Antibody substitutions against a Saccharothrix acyl carrier protein

The target was an acyl carrier protein from Saccharothrix, and the site on it posed a problem of mixed chemistry. Acidic side chains lay among small polar residues and patches of hydrocarbon, spread over short helices and loops. A binder covering such a surface has to shield the nonpolar parts from water without stranding a carboxylate that has no partner.

Target sequence: MSVEIVNAISTVIRELIPEYEGDIDLSSNFEEMGVDSLSRVDLVVALEREFSVTIPDSVLAELTTVGDLVAFVESAETAGSVAR

Starting antibody Fv: VH: QVQLQESGPGLVKPSETLSLTCTVSGGSVGSKFLIWGWIRQPPGKGLEWIGSIFYNGSTNYNPSLKSRVTISVDTSKNQFSLKMNSMTAADTAVYYCARLGIQEIPETDTLRPSRVAYWGQGTLVTVSS VL: QSALTQPPSVSGAPGQRVAISCTGSSANIGAGNNVHWYQQLPRTAPKLLIYGNSNRPSGVPDRFSGSQSGTSASLVITGLQPEDEADYFCQSYDNSINGLVFGTGTKVTVL

A model of the two together, with the target as the first chain:
């Protein structure tokens, strides 16, 4: 699960920020990689679709590293949940 | 893979305080968006949620136990702990530490625990009569 | 009370279908909160069997299925096997205690 999520994140970041040439791992910082707020929204939407999760705006605002996003996606409910 | 292991005394005298520790491996107890919990099971009986602690230190406790329960995190040891005061024979149970799932609440833009994703091995605590 | 109600026991012969009910209230299942199921083999920790009402984790056979309606949920085991003999617990979130609530447990016996 974690490897699949990291790989999905890496794929999307390479598409959004093609000039970034560094490694992408759990410690990677979004700001340092040049992933701005708009790019973070695109990234989150891609993960929501692939892993069938909902990533709320409050979580999006707290994301600092790839590891933060991986932890949330692994722990979240699936999209099969009834909306409140 | 995340693994959870409880440690602590198997025998506690009546009126004394139980202290249990859960050691986390394969992950960090302090990682954002993780929720840790304690659950117990009296012998031959059902499961009871004791309480939860979020990565940010926020806690929720079962109201029936709240007055005597404290859950805390020690990031330097990669552990979280349960302290339960004033033990009685009714508190004799297998105690499980756990990692909980997360559910988002849109109306309040907050997170809450959902499922029990990972269970510890469990440790029997007997309160001497 | 904060417990979900389950029958104490159910039984079936190998190959048969058994169903386990889980009855809550308007504070938990009836509020639209998801139901999860755990299997507890003798002398072991519980293991997640069904989550989010009907989803199976990897490694759980498709003969286990879950559903939810109103204030109740159901776990169904088809093609009952001897290794399914265990205790089964449902679980939800209870808005009145702001926390987790478990069912009373059901022992499945394979005849």
């Amino acid at each position: 699960m974690s490897v699949e999520i990291v790989n999905a994140i890496s794929t999307v970041i390479r598409e959004l920020i093609p000039e970034y040439e560094g490694d992408i791992d759990l410690s990677s910082n979004f700001e340092e990689m040049g992933v701005d707020s708009l790019s973070r929204v695109d990234l989150v939407v891609a993960l929501e679709r692939e892993f069938s999760v909902t990533i709320p705006d409050s979580v999006l605002a707290e994301l600092t590293t790839v590891g933060d996003l991986v932890a949330f996606v692994e722990s979240a409910e699936t999209a099969g949940s009834v909306a409140r | 893979q995340v693994q959870l292991q409880e440690s602590g005394p198997g025998l506690v005298k009546p009126s004394e305080t139980l202290s249990l520790t859960c050691t986390v491996s394969g992950g960090s107890v302090g990682s954002k968006f993780l929720i840790w919990g304690w659950i117990r099971q009296p012998p031959g009986k059902g499961l009871e949620w004791i309480g939860s602690i979020f990565y940010n230190g926020s806690t929720n406790y079962n109201p029936s136990l709240k007055s005597r329960v404290t859950i805390s995190v020690d990031t330097s040891k990669n552990q979280f702990s349960l302290k339960m005061n004033s033990m009685t024979a009714a508190d004799t149970a297998v105690y499980y530490c756990a990692r909980l799932g997360i559910q988002e609440i849109p109306e309040t833009d907050t997170l809450r625990p959902s499922r029990v994703a990972y269970w510890g091995q469990g440790t029997l605590v007997t309160v001497s009569s | 009370q904060s417990a979900l109600t389950q029958p104490p026991s159910v039984s079936g012969a190998p190959g048969q279908r058994v169903a386990i009910s889980c009855t809550g209230s308007s504070a938990n299942i009836g509020a639209g909160n998801n139901v999860h199921w755990y299997q507890q083999l003798p002398r072991t920790a519980p293991k997640l069997l069904i989550y989010g009402n009907s989803n199976r984790p990897s490694g759980v056979p498709d003969r286990f299925s879950g559903s939810q309606s109103g204030t109740s949920a159901s776990l169904v085991i088809t093609g009952l096997q001897p290794e399914d003999e265990a205790d089964y617990f449902c679980q939800s979130y209870d808005n009145s205690i702001n926390g987790l609530v478990f069912g009373t447990g059901t022992k499945v016996t394979v005849l």

The structures and their effects on binding all came from prediction, so they are plausible estimates and none was measured. Binder residues carry the prefix H: for the heavy chain or L: for the light chain, and target residues have no prefix. Numbering runs sequentially along each chain and follows no antibody scheme.

In the starting model, H:Lys32 of CDR-H1 formed a salt bridge with Asp68 and hydrogen bonded to Thr64 and the backbone of Glu62. H:Phe33 lay against Val59, Glu62, Leu63, Asp68 and Phe72, while H:Tyr55 of CDR-H2 hydrogen bonded to Glu62. CDR-H3 reached Pro56, Ser58 and the stretch from Glu74 to Glu77, and L:Asn34 also hydrogen bonded to Glu77. Each candidate was made from, and compared with, the best design so far, called the baseline.

Candidate 1. Given H:Ser31→Tyr, the binder was predicted to bind the target better. The serine, in CDR-H1, had made no lasting contact, whereas the tyrosine rested against Gly67. Glycine has no side chain, so it leaves a stretch of helix open for a flat ring to lie on, which probably explained the gain. New hydrogen bonds also appeared from the H:Lys32 backbone to Asp68 and from H:Tyr118 to Glu74. This candidate became the baseline.

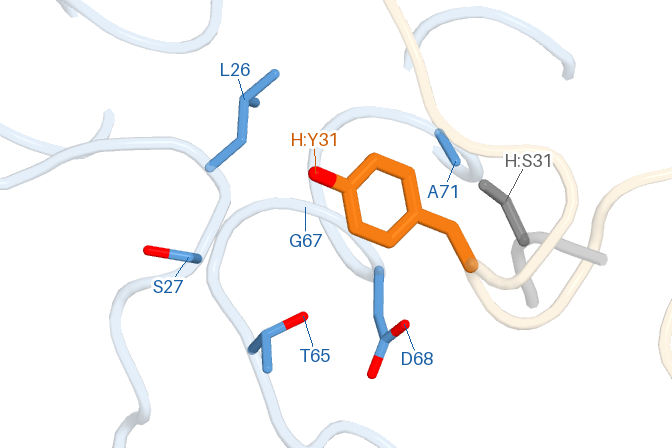
H:Ser31→Tyr near Leu26, Gly67 and Asp68, with the old side chain in gray, the new one in orange and target residues in blue. Here and below, any dashes link polar atoms that lie close in one sampled model; a bond that most other predictions lack is treated as absent in the text.

Candidate 2. Following H:Ser114→Leu, the binder was expected to bind far more weakly. This CDR-H3 serine had sat against Glu77 and hydrogen bonded to it. Leucine is bulkier and has no hydroxyl to offer a carboxylate, so it may have both crowded the glutamate and deprived it of a partner. The variant could not be placed reliably on the target, which left that explanation an inference from the old contacts. Serine was retained.

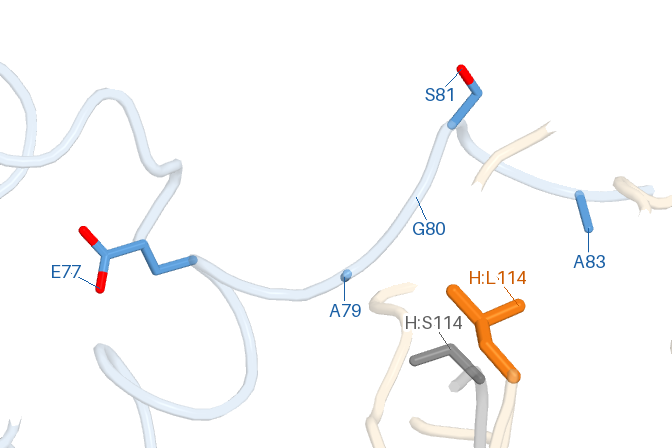
H:Ser114→Leu, shown with Glu77, Ala79, Gly80 and Ser81.

Candidate 3. When H:Leu34→Met + H:Ser114→His were introduced, the computed verdict for binding was severe impairment. H:Leu34, in CDR-H1, had touched Ala71, and H:Ser114 had held Glu77, but no trustworthy arrangement emerged for their replacements. Histidine can donate a hydrogen bond, so polarity alone may not be enough at position 114, and a need for small size would fit both this result and the leucine one. The methionine was never tested alone, however, and could have contributed to the loss. Neither substitution was kept.

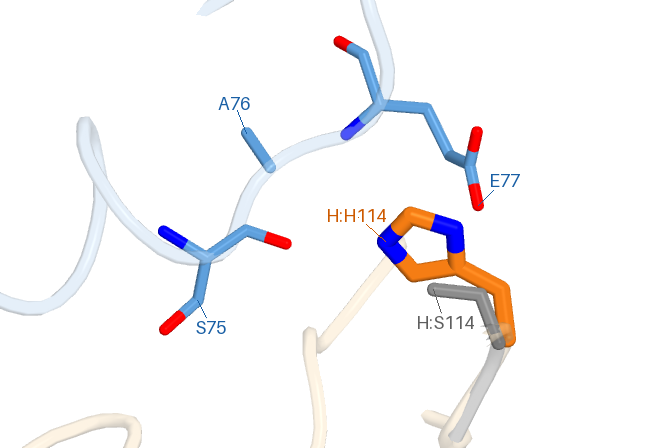
H:Ser114→His near Ser75, Ala76 and Glu77, with the variant laid onto the earlier design's pose.

Candidate 4. Relative to the baseline, H:Lys32→Ser lowered predicted affinity. The lysine had lain along Glu62 and Asp68, hydrogen bonding to Thr64 and the Glu62 backbone, while its own backbone bonded to Asp68. The serine variant's position on the target was too uncertain to interpret. A long side chain ending in a positive charge suits this acidic, oxygen-rich patch, and serine presumably lacked the reach and charge to stand in for it. Lysine stayed.

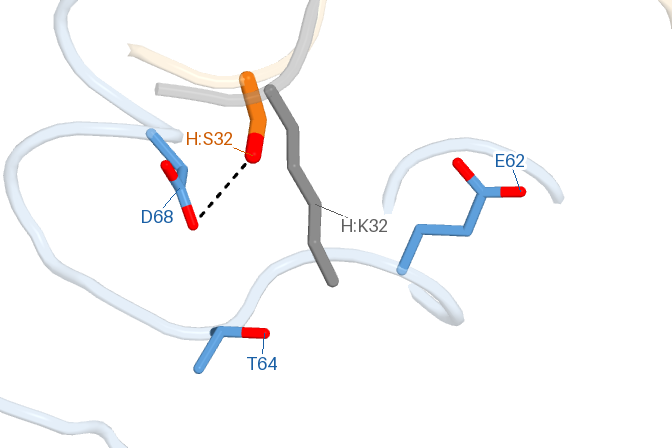
H:Lys32→Ser, shown with Glu62, Thr64 and Asp68.

Candidate 5. For H:Val29→Ile + H:Glu104→Tyr, the predicted call was enhanced binding. Position 29, in CDR-H1, had no stable contact with the target in either form. Position 104, in CDR-H3, lay against Pro56 both before and after. Aromatic rings pack well on proline, and removing a negative charge near an acidic protein could also have helped. H:Phe33 picked up a contact with Leu63 that the starting model had also shown. The tyrosine offered the more visible explanation, but an effect of isoleucine on loop shape could not be excluded. Both substitutions entered the baseline.

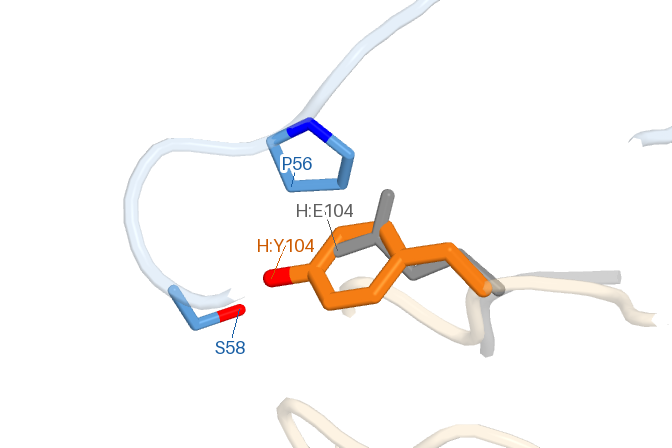
H:Glu104→Tyr, shown with Pro56 and Ser58.

Candidate 6. With L:Asn33→Ile, the binder was likely to bind about as well as before, according to the prediction. Neither residue at this CDR-L1 position engaged the target consistently, so the added hydrocarbon apparently found nothing to cover. Elsewhere, H:Ile102 lost a contact with Phe72 without evident cost. The substitution was not carried forward.

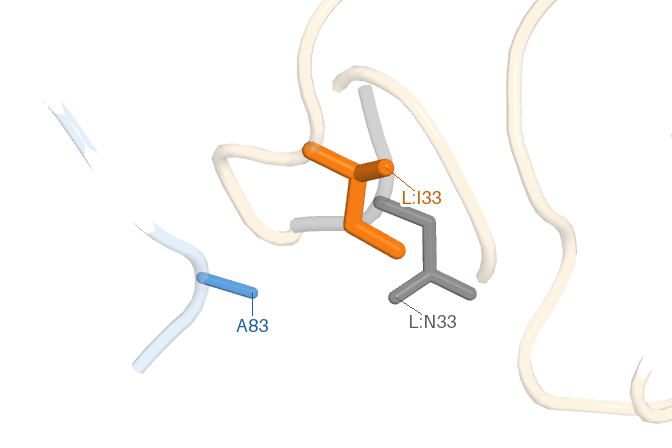
L:Asn33→Ile, shown with Ala83.

Candidate 7. Following H:Ala117→Ile, the modelled binding was stronger. The alanine, near the end of CDR-H3, had not maintained any contact with the target, whereas isoleucine reached Ser75. The larger, branched side chain probably filled space beside a residue that H:Arg99 and H:Ile102 had engaged from the start. Here, unlike in candidate 6, an added isoleucine had a surface within reach. It joined the baseline.

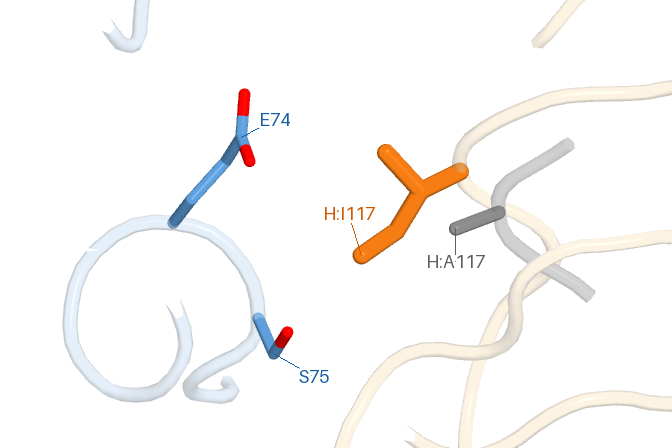
H:Ala117→Ile, shown with Glu74 and Ser75.

Candidate 8. With H:Tyr31→Ser + H:Lys32→Ser introduced, the predicted verdict was a large impairment. In the baseline, the tyrosine covered Leu26 as well as Gly67, and the lysine engaged Glu62, Thr64 and Asp68. The two serines only grazed Asp68, and H:Phe33 lost its contact with that residue. The loop seemed to have given up neighboring nonpolar and polar holds at once. This agreed with candidates 1 and 4, where serine had been the poorer choice at each position separately. The pair was discarded.

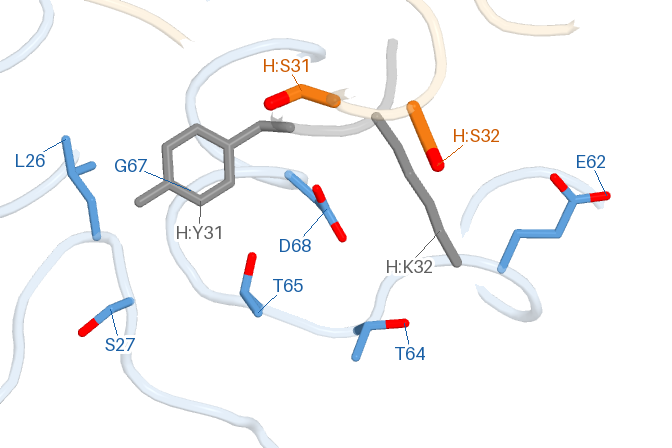
H:Tyr31→Ser + H:Lys32→Ser, shown with Leu26, Glu62, Thr64, Gly67 and Asp68.

Candidate 9. Against the baseline, H:Tyr31→Gly sharply lowered computed affinity. The ring's contacts with Leu26 and Gly67 disappeared, and glycine made no stable ones in their place. H:Ile102 also came away from Phe72, although the same loss had been tolerated in candidate 6. Uncovering the Leu26 and Gly67 surface was the likelier cause, perhaps compounded by the flexibility glycine gives a loop. Tyrosine was retained.

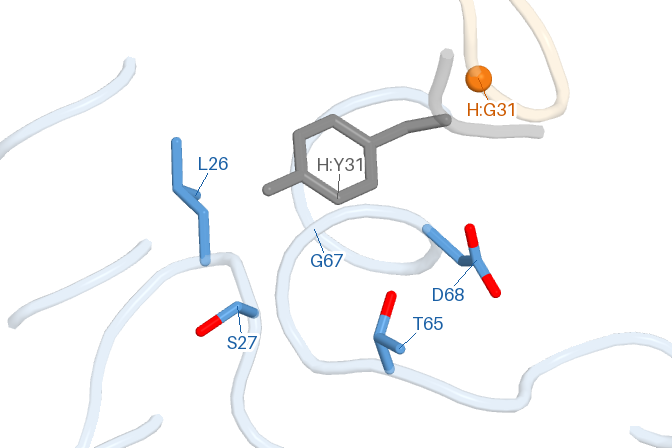
H:Tyr31→Gly, shown with Leu26, Ser27 and Gly67.

Candidate 10. The predicted call on H:Phe33→Thr was greatly reduced binding. Phenylalanine had spanned Val59, Glu62, Leu63, Asp68 and Phe72. Threonine still touched Phe72 and made hydrogen bonds to the backbone of Asp68 and Phe72, but it left Val59 and Leu63 uncovered. The loop appeared to shift, with H:Tyr31 trading Leu26 for Asp68 and Ala71, and H:Lys32 settling against Glu62. H:Asp109 also lost its hydrogen bond to Ser58. The new polar contacts apparently could not make up for a ring buried in a largely hydrophobic patch, and the baseline stood.

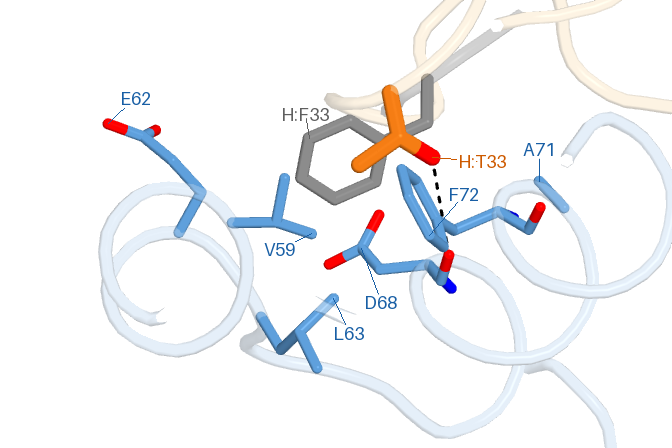
H:Phe33→Thr, shown with Val59, Glu62, Leu63, Asp68 and Phe72.

Candidate 11. Given H:Tyr31→Phe + H:Arg115→Leu, the binder was expected to bind much as before. Phenylalanine preserved the contacts with Leu26 and Gly67, suggesting that the ring mattered more than the hydroxyl. In CDR-H3, the arginine's hydrogen bonds to the backbone of Glu74, Ser75 and Ala76 gave way to leucine lying against Thr78 and Ala79. H:Leu111 also reached Phe72, and L:Tyr51 reached Gly80. New packing may have offset the lost hydrogen bonds, though opposing effects of the two substitutions were also possible. Neither was adopted.

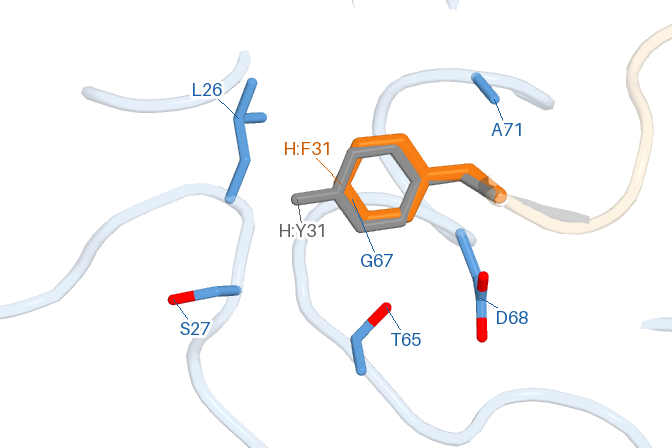
H:Tyr31→Phe, shown with Leu26, Ser27 and Gly67.

Candidate 12. Following H:Tyr118→Arg + L:His36→Pro, the binder was predicted to bind more strongly. The tyrosine, at the end of CDR-H3, had hydrogen bonded to Glu74, and the histidine, in CDR-L1, had only brushed Glu77. Neither replacement made a lasting contact, so their own interactions did not explain the gain. Elsewhere, H:Tyr104 reached Thr54, H:Leu111 met Phe72 and H:Arg115 formed a salt bridge with Glu77, while H:Asp109 let go of Ser58. CDR-H3 may have settled differently, and extra positive charge may have suited the acidic target, but neither substitution could be credited separately. Both went into the baseline.

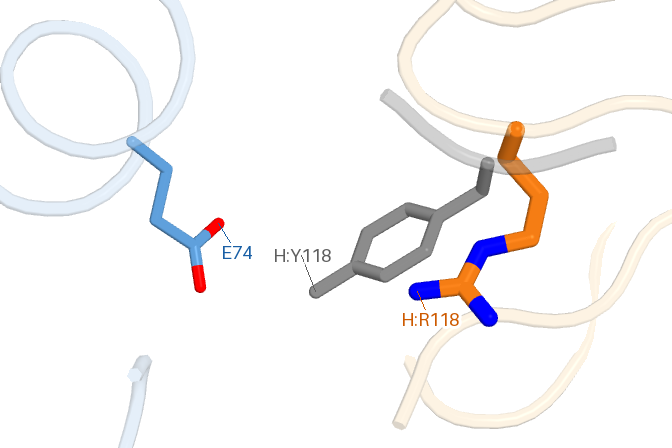
H:Tyr118→Arg, shown with Glu74.

Candidate 13. When H:Phe33→Leu + H:Tyr55→Leu were introduced, the modelled verdict was a major impairment. Leucine at position 33 kept Val59 and Phe72 but lost Glu62, Leu63 and Asp68. Leucine at position 55 could not reproduce the hydrogen bond to Glu62 and had no consistent contact. As in candidate 10, H:Tyr31 slid from Leu26 toward Ala71. That recurring shift suggested that the broad ring at position 33 helped seat the whole loop, although the missing H:Tyr55 hydroxyl could also have been costly. Both aromatic residues were retained.

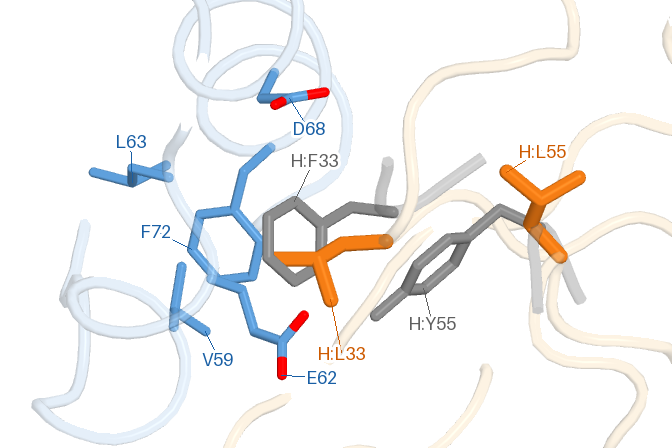
H:Phe33→Leu + H:Tyr55→Leu, shown with Val59, Glu62, Leu63, Asp68 and Phe72.

Candidate 14. Compared with the baseline, L:Gly52→Gln + L:Asn55→Arg left predicted affinity about level. Both lay in CDR-L2. The glycine's backbone hydrogen bond to Glu77 was replaced by glutamine packing against Glu77 and Thr78 and hydrogen bonding to Thr78. The asparagine had skimmed Thr78, Ser81 and Ala83, and the arginine merely skimmed the target's Ser52. Further hydrogen bonds linked the backbones of H:Tyr104 and Glu77, and joined L:Asn34 to the Thr78 backbone. These additions brought no clear benefit, perhaps because ordering a flexible tail costs about as much as such bonds return. The pair was not kept.

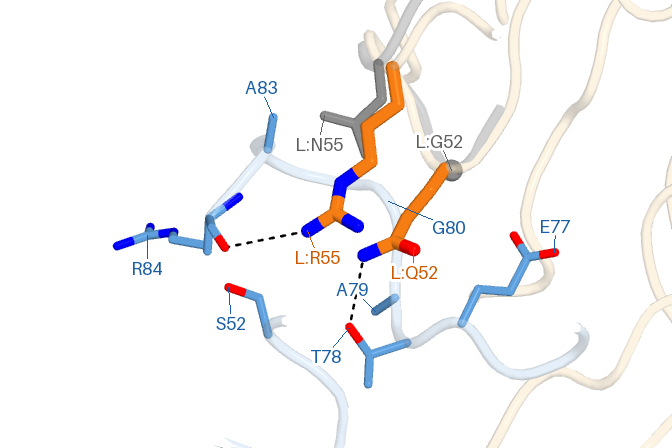
L:Gly52→Gln + L:Asn55→Arg, shown with the target's Ser52, Glu77, Thr78 and Ala83.

Candidate 15. For H:Leu100→Arg + L:Arg56→Ile, the computed call was reduced binding. Position 100, in CDR-H3, made only glancing contact with Ser75 in either form, and position 56, in CDR-L2, had no persistent contact before or after. The contacts therefore did not account for the loss. A charged side chain near the base of CDR-H3 might have disturbed the loop's support, but the light-chain substitution could equally have been responsible. Both were dropped.

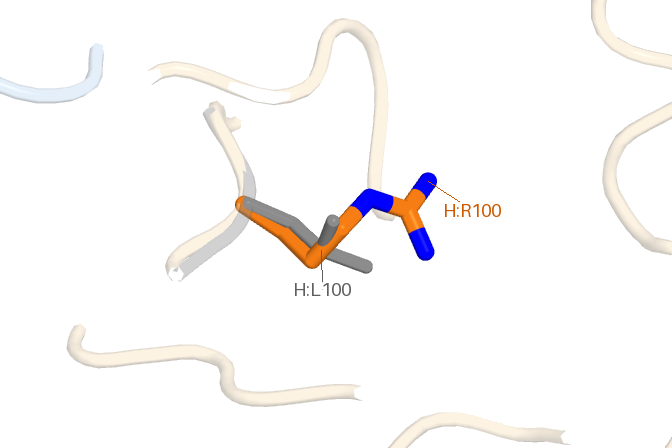
H:Leu100→Arg, with no target residue close enough to be drawn.

The best design overall was candidate 12, which carried H:Val29→Ile + H:Ser31→Tyr + H:Glu104→Tyr + H:Ala117→Ile + H:Tyr118→Arg + L:His36→Pro. It was predicted to bind far better than the starting antibody, and its interface was modelled with confidence.

Final sequence: VH: QVQLQESGPGLVKPSETLSLTCTVSGGSIGYKFLIWGWIRQPPGKGLEWIGSIFYNGSTNYNPSLKSRVTISVDTSKNQFSLKMNSMTAADTAVYYCARLGIQYIPETDTLRPSRVIRWGQGTLVTVSS VL: QSALTQPPSVSGAPGQRVAISCTGSSANIGAGNNVPWYQQLPRTAPKLLIYGNSNRPSGVPDRFSGSQSGTSASLVITGLQPEDEADYFCQSYDNSINGLVFGTGTKVTVL

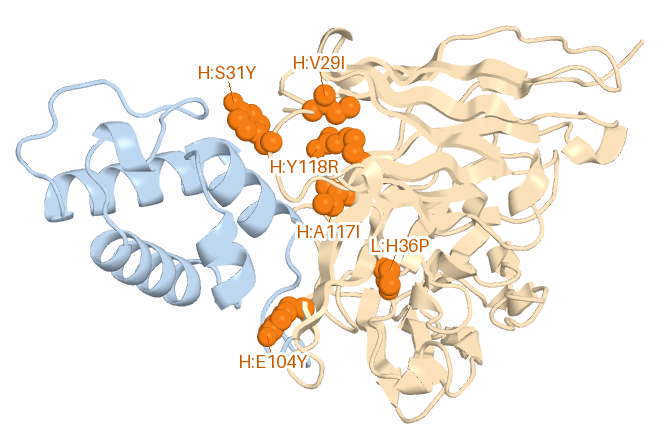
The whole final complex, with the target in pale blue, the binder in pale orange and the side chains that differ from the start as orange spheres.

For this target, the predictions favored a CDR-H1 that set a positive charge between two rings. H:31 did best as an aromatic residue over Leu26 and Gly67, H:32 as lysine among Glu62, Thr64 and Asp68, and H:33 as phenylalanine on the patch formed by Val59, Leu63 and Phe72. In CDR-H3, they favored a small hydrogen-bonding serine at H:114 facing Glu77 and a branched hydrophobic side chain at H:117 against Ser75. Tyrosine at H:104, over Thr54 and Pro56, was supported only as part of a pair, as were H:Ile29, H:Arg118 and L:Pro36. The final model also held H:Tyr55 on Glu62, H:Arg99 on Glu74, H:Ile102 along the backbone of Ser75 and Glu77, and H:Arg115 and L:Asn34 on Glu77, though none of these was tested alone.

The predictions argued against shrinking any of H:31 to H:33, putting bulk at H:114, or trading a well-buried ring for new hydrogen bonds. Extra contacts with the tail beyond Glu77 brought no net predicted gain. The favored binder covered the nonpolar surface of the helices closely and kept polar partners on the neighboring carboxylates.